User: The target is a DUF3055 family protein from Radiobacillus, possibly just one domain: MEANEMGKSFLEDKHIQIPARKVSFKGKYYRYDLLVVEEKEEDGNRIVLDLNGNRFTHMKLEDVEKEGFLEHALQLTEIEAEDIKPFLREILS

The starting binder is an antibody Fv: VH: QVQLVQSGAEVKKPGASVKVSCKASGYTFTDHLMNWVRQAPGQGLEWIGWIFPGDGETKYNEKFKGRVTMTRDTSISTAYMELSRLRSDDTAVYYCATADEDIRHLFAYWGQGTLVTVSS VL: DIQMTQSPSSLSASVGDRVTITCKASQNIYNRLAWFQQKPGKAPKALIYSATNLLSGVPSRFSGSGSGTDFTLTISSLQPEDFATYYCQQSQRSPYTFGQGTKLEIK

Co-folded model of the target and the binder:
């Protein structure tokens, strides 16, 4: 920082446009509203946001079947996690 | 608004069965789980199970499995809970409860309760 | 099964007092904890959902805190209508379980 000047320096500052899929569906028991960033990360994950719960996670198709993953990553109840799985399988496939 | 109205108090002998009804109004009956909870006199609350009125699927607390049956009649928006082989320690107030539309996991609306007394 | 343990089981307090009730889960329930108030002869009434969120129409003197396994209900300035029994309840996993209750009585 130069003397007598208070500035900010970003390590990176890029404006990007990124395809996302906004999906609303009714599971068996509840309604869900998701935002899914379509572009995969380097590890194959996508960013999945639960708009109702204000939570997001990085995940890929294989994570959907991991015991406890959805409950932990999105702070879902057991019944909500089971409810959302069929739709996540389709969305992430 | 959402209203759950239960059947009246019942007195039963040990070994009998009881069927409590819960009539729902103010929401789409087939879209929401209906939970049943009981409270013995001077005791806490105990979850019995739920029914999904849309297809009749049920989940029971293992404590009651084999003695509880939950059913519904969608034409009159009414859920039922039947408890068989009654014992004196089944004496309790039985409640139905359902979730808020926006808060998926909350028992937001409760019936007024049905007192079931099991005595010799 | 997830056990919910409330403390204390009963409490005597005066109007205007600050009251704290705790609830402990035997395993992680994240924030899937609700608090209910029950008055004699009445069904339970929901006060707080998701551990910290006040339901509409519930006085701001009620507040909830905690996550994971340790949760607290606080009444900042006790009013005459607050004398009741209070229950915590987890909705993370069936069977859905309640604490044993805390009876709040007037001193």
């Amino acid at each position: 920082m130069e003397a007598n000047e208070m500035g900010k320096s970003f390590l990176e500052d890029k404006h990007i446009q990124i395809p996302a899929r906004k999906v609303s569906f009714k599971g068996k028991y509840y309604r869900y509203d998701l935002l899914v960033v379509e572009e995969k990360e380097e590890d194959g994950n996508r960013i999945v946001l639960d708009l109702n719960g204000n939570r997001f996670t990085h995940m890929k198709l294989e994570d959907v079947e991991k015991e406890g993953f959805l409950e932990h990553a999105l702070q879902l109840t057991e019944i909500e996690a089971e409810d959302i799985k069929p739709f996540l399988r389709e969305i992430l496939s | 608004q959402v209203q759950l109205v239960q059947s009246g108090a019942e007195v039963k002998k040990p070994g009998a069965s009881v069927k409590v009804s819960c009539k729902a109004s103010g929401y789409t009956f087939t879209d929401h789980l209906m939970n049943w909870v009981r409270q013995a006199p001077g005791q806490g609350l105990e979850w019995i199970g739920w029914i999904f009125p849309g297809d009749g699927e049920t989940k029971y607390n293992e404590k009651f499995k084999g003695r509880v049956t939950m059913t519904r009649d969608t034409s009159i928006s009414t859920a039922y809970m039947e408890l068989s082989r009654l014992r004196s320690d089944d004496t309790a107030v039985y409640y139905c409860a359902t979730a808020d539309e926006d808060i998926r996991h909350l028992f937001a609306y409760w019936g007024q309760g049905t007192l079931v007394t099991v005595s010799s | 099964d997830i056990q919910m343990t409330q403390s204390p089981s009963s409490l005597s307090a005066s109007v205007g007092d600050r009251v704290t009730i705790t609830c402990k889960a035997s395993q992680n329930i994240y924030n899937r904890l609700a608090w209910f108030q029950q008055k004699p002869g009445k069904a339970p009434k929901a006060l707080i959902y998701s551990a910290t969120n006040l339901l509409s129409g519930v006085p701001s003197r009620f507040s909830g805190s905690g996550s994971g396994t340790d949760f607290t209900l606080t009444i900042s300035s006790l009013q005459p209508e607050d004398f009741a029994t209070y229950y915590c309840q987890q909705s993370q996993r069936s069977p859905y379980t309640f604490g044993q209750g805390t009876k709040l009585e007037i001193k």

Where do they meet?

Model: Structures and binding effects here are all computational predictions, not measurements. H: and L: mark the antibody's heavy and light chains, each numbered sequentially, and unprefixed residues belong to the target.

The heavy chain covers a loop carrying Lys28, Tyr29 and Tyr30, with H:Leu33, H:Trp50 and H:Phe52 around Tyr29. The light chain lies along a largely acidic stretch of helix and loop from Glu71 to Glu80. Each mutant is built on, and compared with, the incumbent, the best design so far.

User: Is complex formation favoured or disfavoured by L:p.Tyr30Asn?

Model: Neither; predicted binding is about the same, so the starting design stays. In CDR-L1, the tyrosine rests against Glu71, His72 and Gln75. Asparagine keeps the Gln75 contact and hydrogen-bonds to the Glu71 backbone, which may offset the smaller surface.

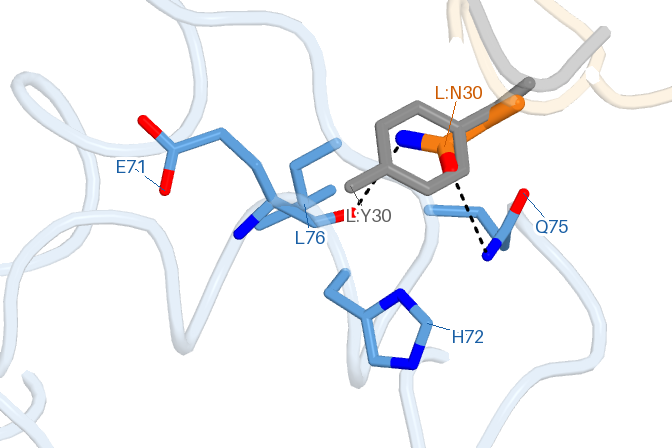
L:p.Tyr30Asn beside Glu71, His72 and Gln75, with the old side chain gray, the new one orange and target residues blue. Each close-up shows one of several predicted models, with close polar atoms joined by dashes; a bond that most other predictions lack is treated as absent in the text.

User: Is H:p.Glu57Asp with H:p.His105Asp a gain-of-affinity pair?

Model: Yes, predicted affinity improves, and this mutant becomes the incumbent. In CDR-H2, the shorter acid retains the Lys28 salt bridge and Tyr29 hydrogen bond. In CDR-H3, a histidine grazing Thr77 becomes an aspartate near Glu80, ordinarily a repulsive pairing. Elsewhere, L:Tyr30 leaves His72, while L:Ser94 gains backbone and side-chain hydrogen bonds to Glu78. Those bonds may explain the gain, but neither mutation can be credited alone.

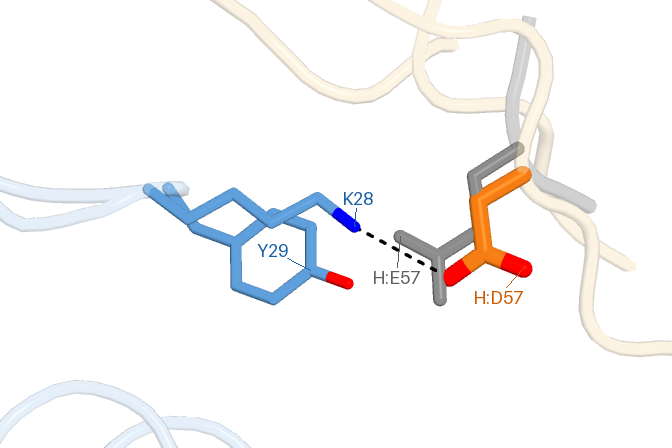
H:p.Glu57Asp beside Lys28 and Tyr29.

User: Does binding survive L:p.Gln92Glu with L:p.Arg93Glu intact?

Model: No, predicted binding weakens sharply, and both are dropped. In the incumbent's CDR-L3, L:Gln92 hydrogen-bonds to the backbones of Leu76 and Glu78, and L:Arg93 forms a salt bridge with Glu78. The mutant has no reliable pose, so its contacts are unknown. Repulsion between the added acids and this acidic patch is a plausible cause.

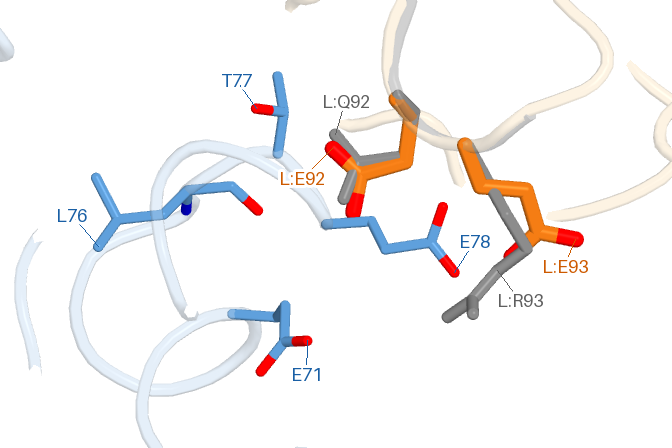
L:p.Gln92Glu and L:p.Arg93Glu, overlaid on the incumbent's pose, near Leu76, Thr77 and Glu78.

User: What's the binding verdict on H:p.Leu33Glu?

Model: Unfavorable: predicted binding is weaker, so leucine stays. This CDR-H1 residue sits against the Tyr29 ring, whereas glutamate hydrogen-bonds to the target's Tyr30. The new bond probably cannot repay the lost nonpolar contact and the cost of partly burying a charge.

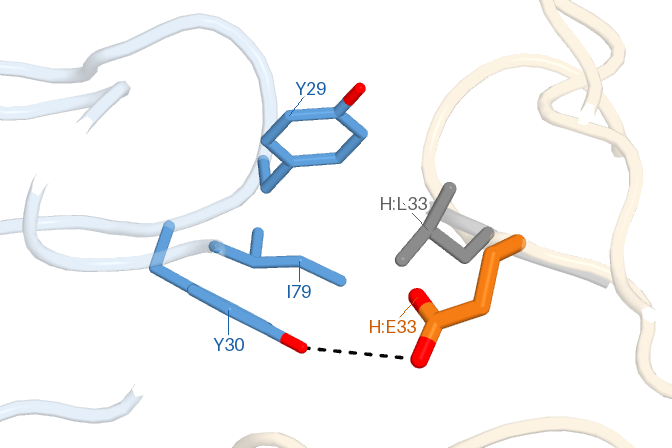
H:p.Leu33Glu near the target's Tyr29, Tyr30 and Ile79.

User: Is L:p.Tyr30Leu something I'd regret ordering, binding-wise?

Model: Probably; predicted binding gets worse, and the incumbent holds. Leucine touches Glu71 and Gln75 just as tyrosine does, so the local contacts explain little. Farther off, H:Asp31 gains contact with Lys26 and H:Asp105 with Thr77, but L:Ser94 loses its side-chain bond to Glu78. A purely nonpolar residue may suit this polar surface poorly.

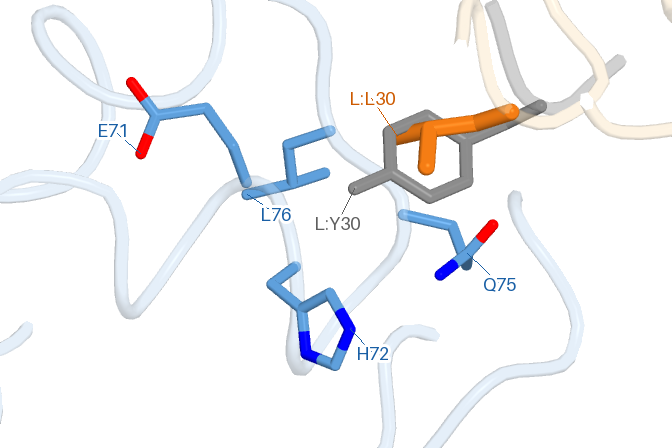
L:p.Tyr30Leu near Glu71 and Gln75.

User: Does H:p.Phe52Gly with L:p.Ser94Tyr hurt binding?

Model: Yes, predicted binding suffers badly, and neither is kept. The CDR-H2 phenylalanine lies against Lys28 and Tyr29, while glycine hardly reaches Tyr29. At L:94, tyrosine keeps the backbone bond to Glu78 but replaces serine's side-chain bond with packing. L:Tyr30 also leaves Glu71. Either mutation could contribute, although removing a ring likely leaves a gap.

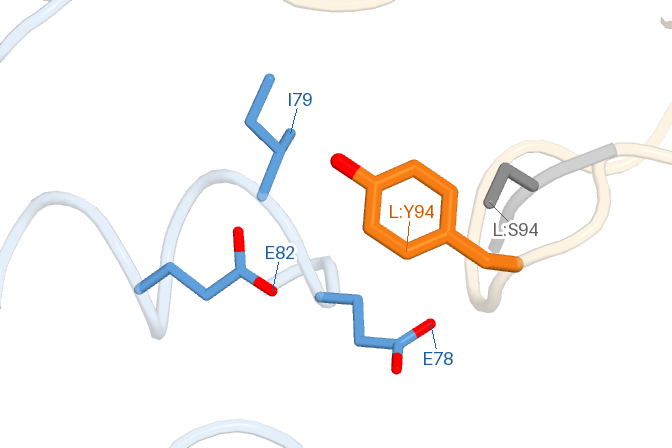
L:p.Ser94Tyr near Glu78, Ile79 and Glu82.

User: Does L:p.Tyr30Thr favour or disfavour complex formation?

Model: The prediction disfavours it, so tyrosine remains. Threonine touches Gln75 but loses Glu71. Taken with asparagine and leucine, this suggests that the position prefers a side chain that both reaches Glu71 and offers a polar group.

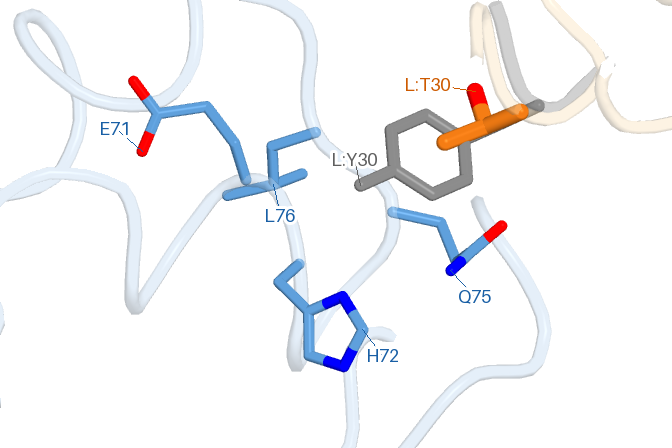
L:p.Tyr30Thr near Glu71 and Gln75.

User: Is L:p.Arg93Lys a gain-of-affinity substitution?

Model: Yes, modelled affinity improves, making this the new incumbent. Arginine's salt bridge with Glu78 gives way to a glancing lysine contact, and H:Arg104 loses its salt bridge with Asp50. These losses do not explain the gain. Lysine does preserve the positive charge, so the particular bridge appears dispensable.

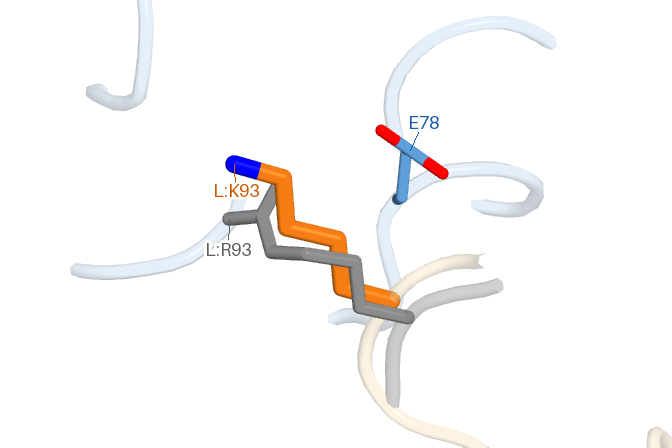
L:p.Arg93Lys beside Glu78.

User: Does binding come through H:p.Phe52Asn with L:p.Tyr96Gly intact?

Model: No, it is predicted to be far weaker, and both are discarded. Asparagine swaps the ring's packing on Lys28 and Tyr29 for a hydrogen bond to the Lys28 backbone. In CDR-L3, glycine gives up tyrosine's faint contact with Ile79. H:Arg104 regains Asp50, but L:Tyr30 leaves Glu71, and the backbones of L:Gln92 and L:Ser94 release Glu78. Both sides of the interface seem disturbed, and the blame cannot be divided.

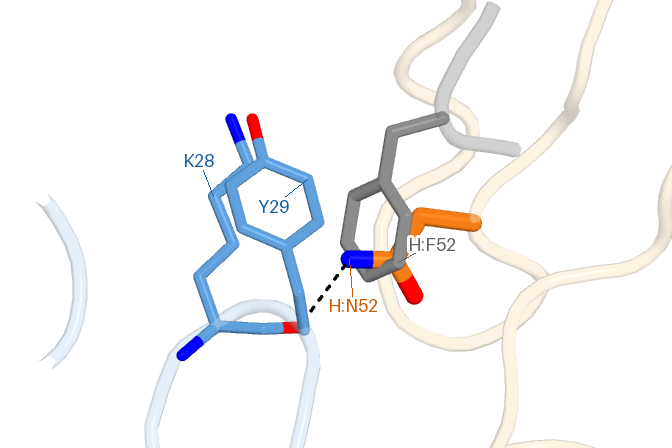
H:p.Phe52Asn beside Lys28 and Tyr29.

User: What's the verdict on H:p.His32Asn with H:p.Leu106Val?

Model: Favorable: predicted binding is stronger, and both join the incumbent. Neither position, in CDR-H1 and CDR-H3 respectively, contacts the target consistently before or after. L:Tyr30 gains a hydrogen bond to the Glu71 backbone, while H:Arg104 loses contact with Tyr32. The effect may be indirect, through loop shape, and cannot be assigned to either mutation.

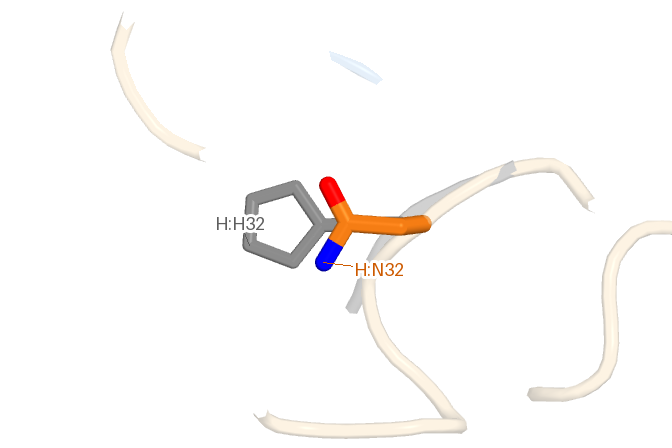
H:p.His32Asn, with no target residue close enough to draw.

User: Would I regret ordering H:p.Phe52His with L:p.Lys93Arg?

Model: Probably; predicted binding is much worse, so the incumbent stands. Histidine touches Lys28 and bonds to its backbone but loses Tyr29. The lysine at L:93 by now packs against Glu78, and arginine adds back the salt bridge. H:Arg104 recovers Tyr32 and Asp50, but its bond to the Arg31 backbone goes, as does L:Tyr30's bond to Glu71. Since this mutant also reverses an earlier gain, histidine may not be solely responsible.

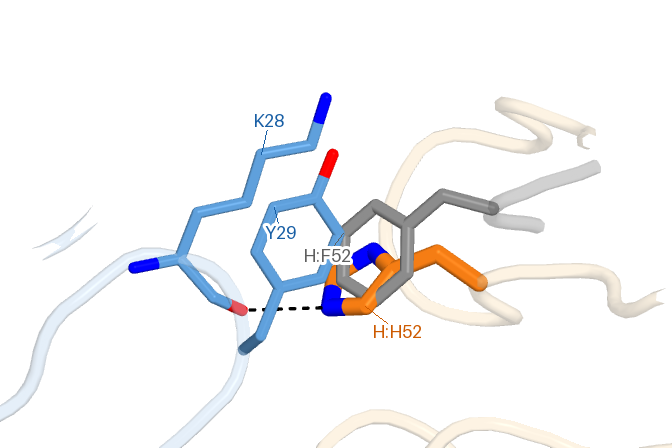
H:p.Phe52His beside Lys28 and Tyr29.

User: Does H:p.Leu33Phe with L:p.Arg32Phe hurt binding?

Model: No, predicted binding is essentially unchanged, and the incumbent stays. H:Phe33 extends leucine's Tyr29 contact to the target's Tyr30 and Ile79. In CDR-L1, L:Phe32 keeps the Thr77 contact but trades arginine's Glu80 salt bridge and Gln75 backbone bond for packing on Gln75 and Leu76. Among other shifts, H:Phe52 leaves Lys28 and the backbone bonds to Arg31 and Glu71 disappear. Added packing may balance lost polar contacts, though one mutation could be masking the other.

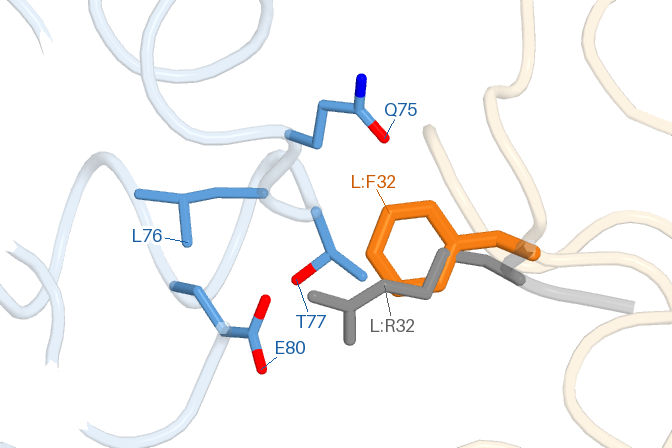
L:p.Arg32Phe near Gln75, Leu76, Thr77 and Glu80.

User: Is complex formation favoured or disfavoured by H:p.Arg104Leu with L:p.Tyr96Arg?

Model: It is strongly disfavoured in the prediction, and neither is carried forward. H:Arg104 reaches from CDR-H3 to lie against the target's Tyr30, bond to the Arg31 backbone and pair with Glu80. Leucine keeps only the Tyr30 contact. L:Arg96 loses tyrosine's brush with Ile79 and finds no stable partner, and L:Lys93 leaves Glu78. Losing the polar contacts of H:Arg104 is a likely cause, though it is not tested alone.

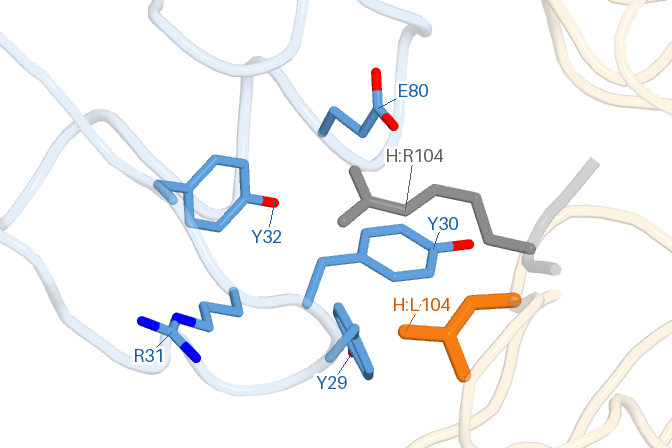
H:p.Arg104Leu near the target's Tyr30, Arg31 and Glu80.

User: Is L:p.Ser94Tyr on its own a gain-of-affinity substitution?

Model: No, it reduces predicted affinity, so serine stays. Tyrosine keeps the backbone bond to Glu78, packs against Glu78, Ile79 and Glu82, and hydrogen-bonds to Glu82, which also pairs with H:Lys59. But serine's side-chain bond to Glu78 is gone, H:Leu33 and H:Phe52 both leave Tyr29, and H:Arg104 releases Arg31. The bulky ring may shift the antibody off better contacts. The earlier pairing with H:p.Phe52Gly shows a larger drop, hinting that glycine adds harm, although the incumbents differ.

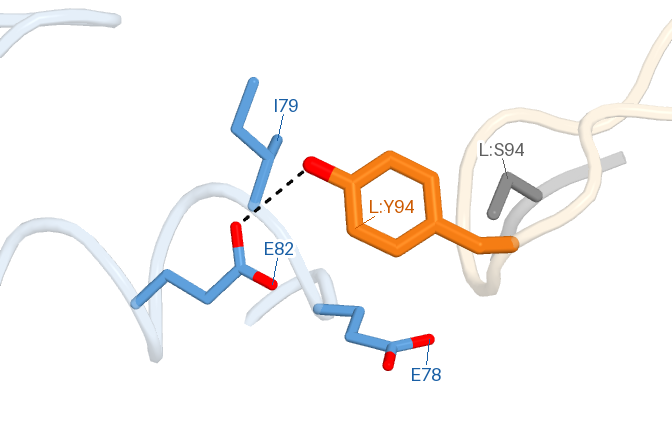
L:p.Ser94Tyr alongside Glu78, Ile79 and Glu82.

User: Does binding survive H:p.Asp57Arg intact?

Model: No, predicted binding weakens, and aspartate is retained. Arginine touches Lys28 and hydrogen-bonds to Tyr29, but it replaces the Lys28 salt bridge with neighbouring positive charges, which probably accounts for the loss.

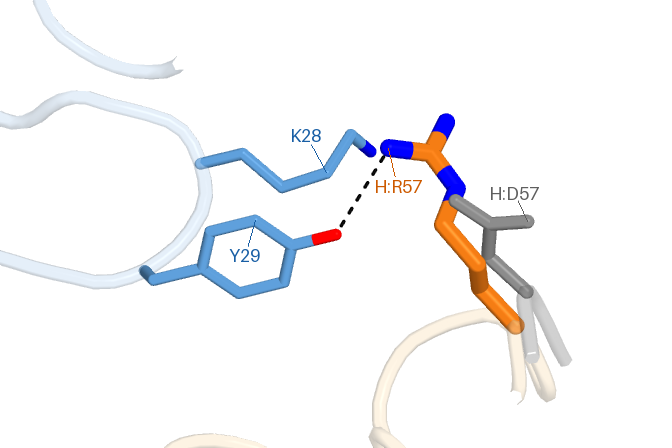
H:p.Asp57Arg beside Lys28 and Tyr29.

User: Which design comes out best?

Model: The incumbent carrying H:p.His32Asn, H:p.Glu57Asp, H:p.His105Asp, H:p.Leu106Val and L:p.Arg93Lys. It is predicted to bind far better than the start, with a confidently modelled interface.

Its sequence is: VH: QVQLVQSGAEVKKPGASVKVSCKASGYTFTDNLMNWVRQAPGQGLEWIGWIFPGDGDTKYNEKFKGRVTMTRDTSISTAYMELSRLRSDDTAVYYCATADEDIRDVFAYWGQGTLVTVSS VL: DIQMTQSPSSLSASVGDRVTITCKASQNIYNRLAWFQQKPGKAPKALIYSATNLLSGVPSRFSGSGSGTDFTLTISSLQPEDFATYYCQQSQKSPYTFGQGTKLEIK

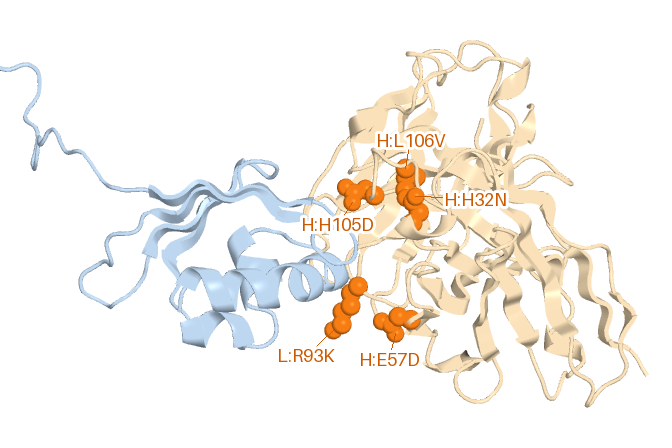
The final complex, with the target pale blue, the binder pale orange and the side chains that differ from the start as orange spheres.

User: So what does this target want from a binder?

Model: Around Tyr29, the predictions favor nonpolar packing from H:Leu33, H:Trp50 and H:Phe52, with acids at H:55 and H:57 facing Lys28. H:Trp50 and H:Asp55 are never varied, so their case rests on contacts alone. Every mutant lacking H:Phe52 fares much worse, though each carries a second mutation.

Along the acidic stretch, they favor arginine at H:104 reaching Glu80, glutamine at L:92 bonding to the target's backbone, lysine over arginine at L:93, and a small hydrogen-bonding serine at L:94 beside Glu78. L:30 suits tyrosine, or possibly asparagine, within reach of Glu71. L:Arg32 also pairs with Glu80, though phenylalanine is tolerated there alongside H:Phe33.

The predictions argue against an acid at H:33, paired acids at L:92 and L:93, a positive charge at H:57, leucine or threonine at L:30, and a bulky ring at L:94. They favor preserving the Tyr29 packing and Glu78 hydrogen bonds over adding contacts at their expense.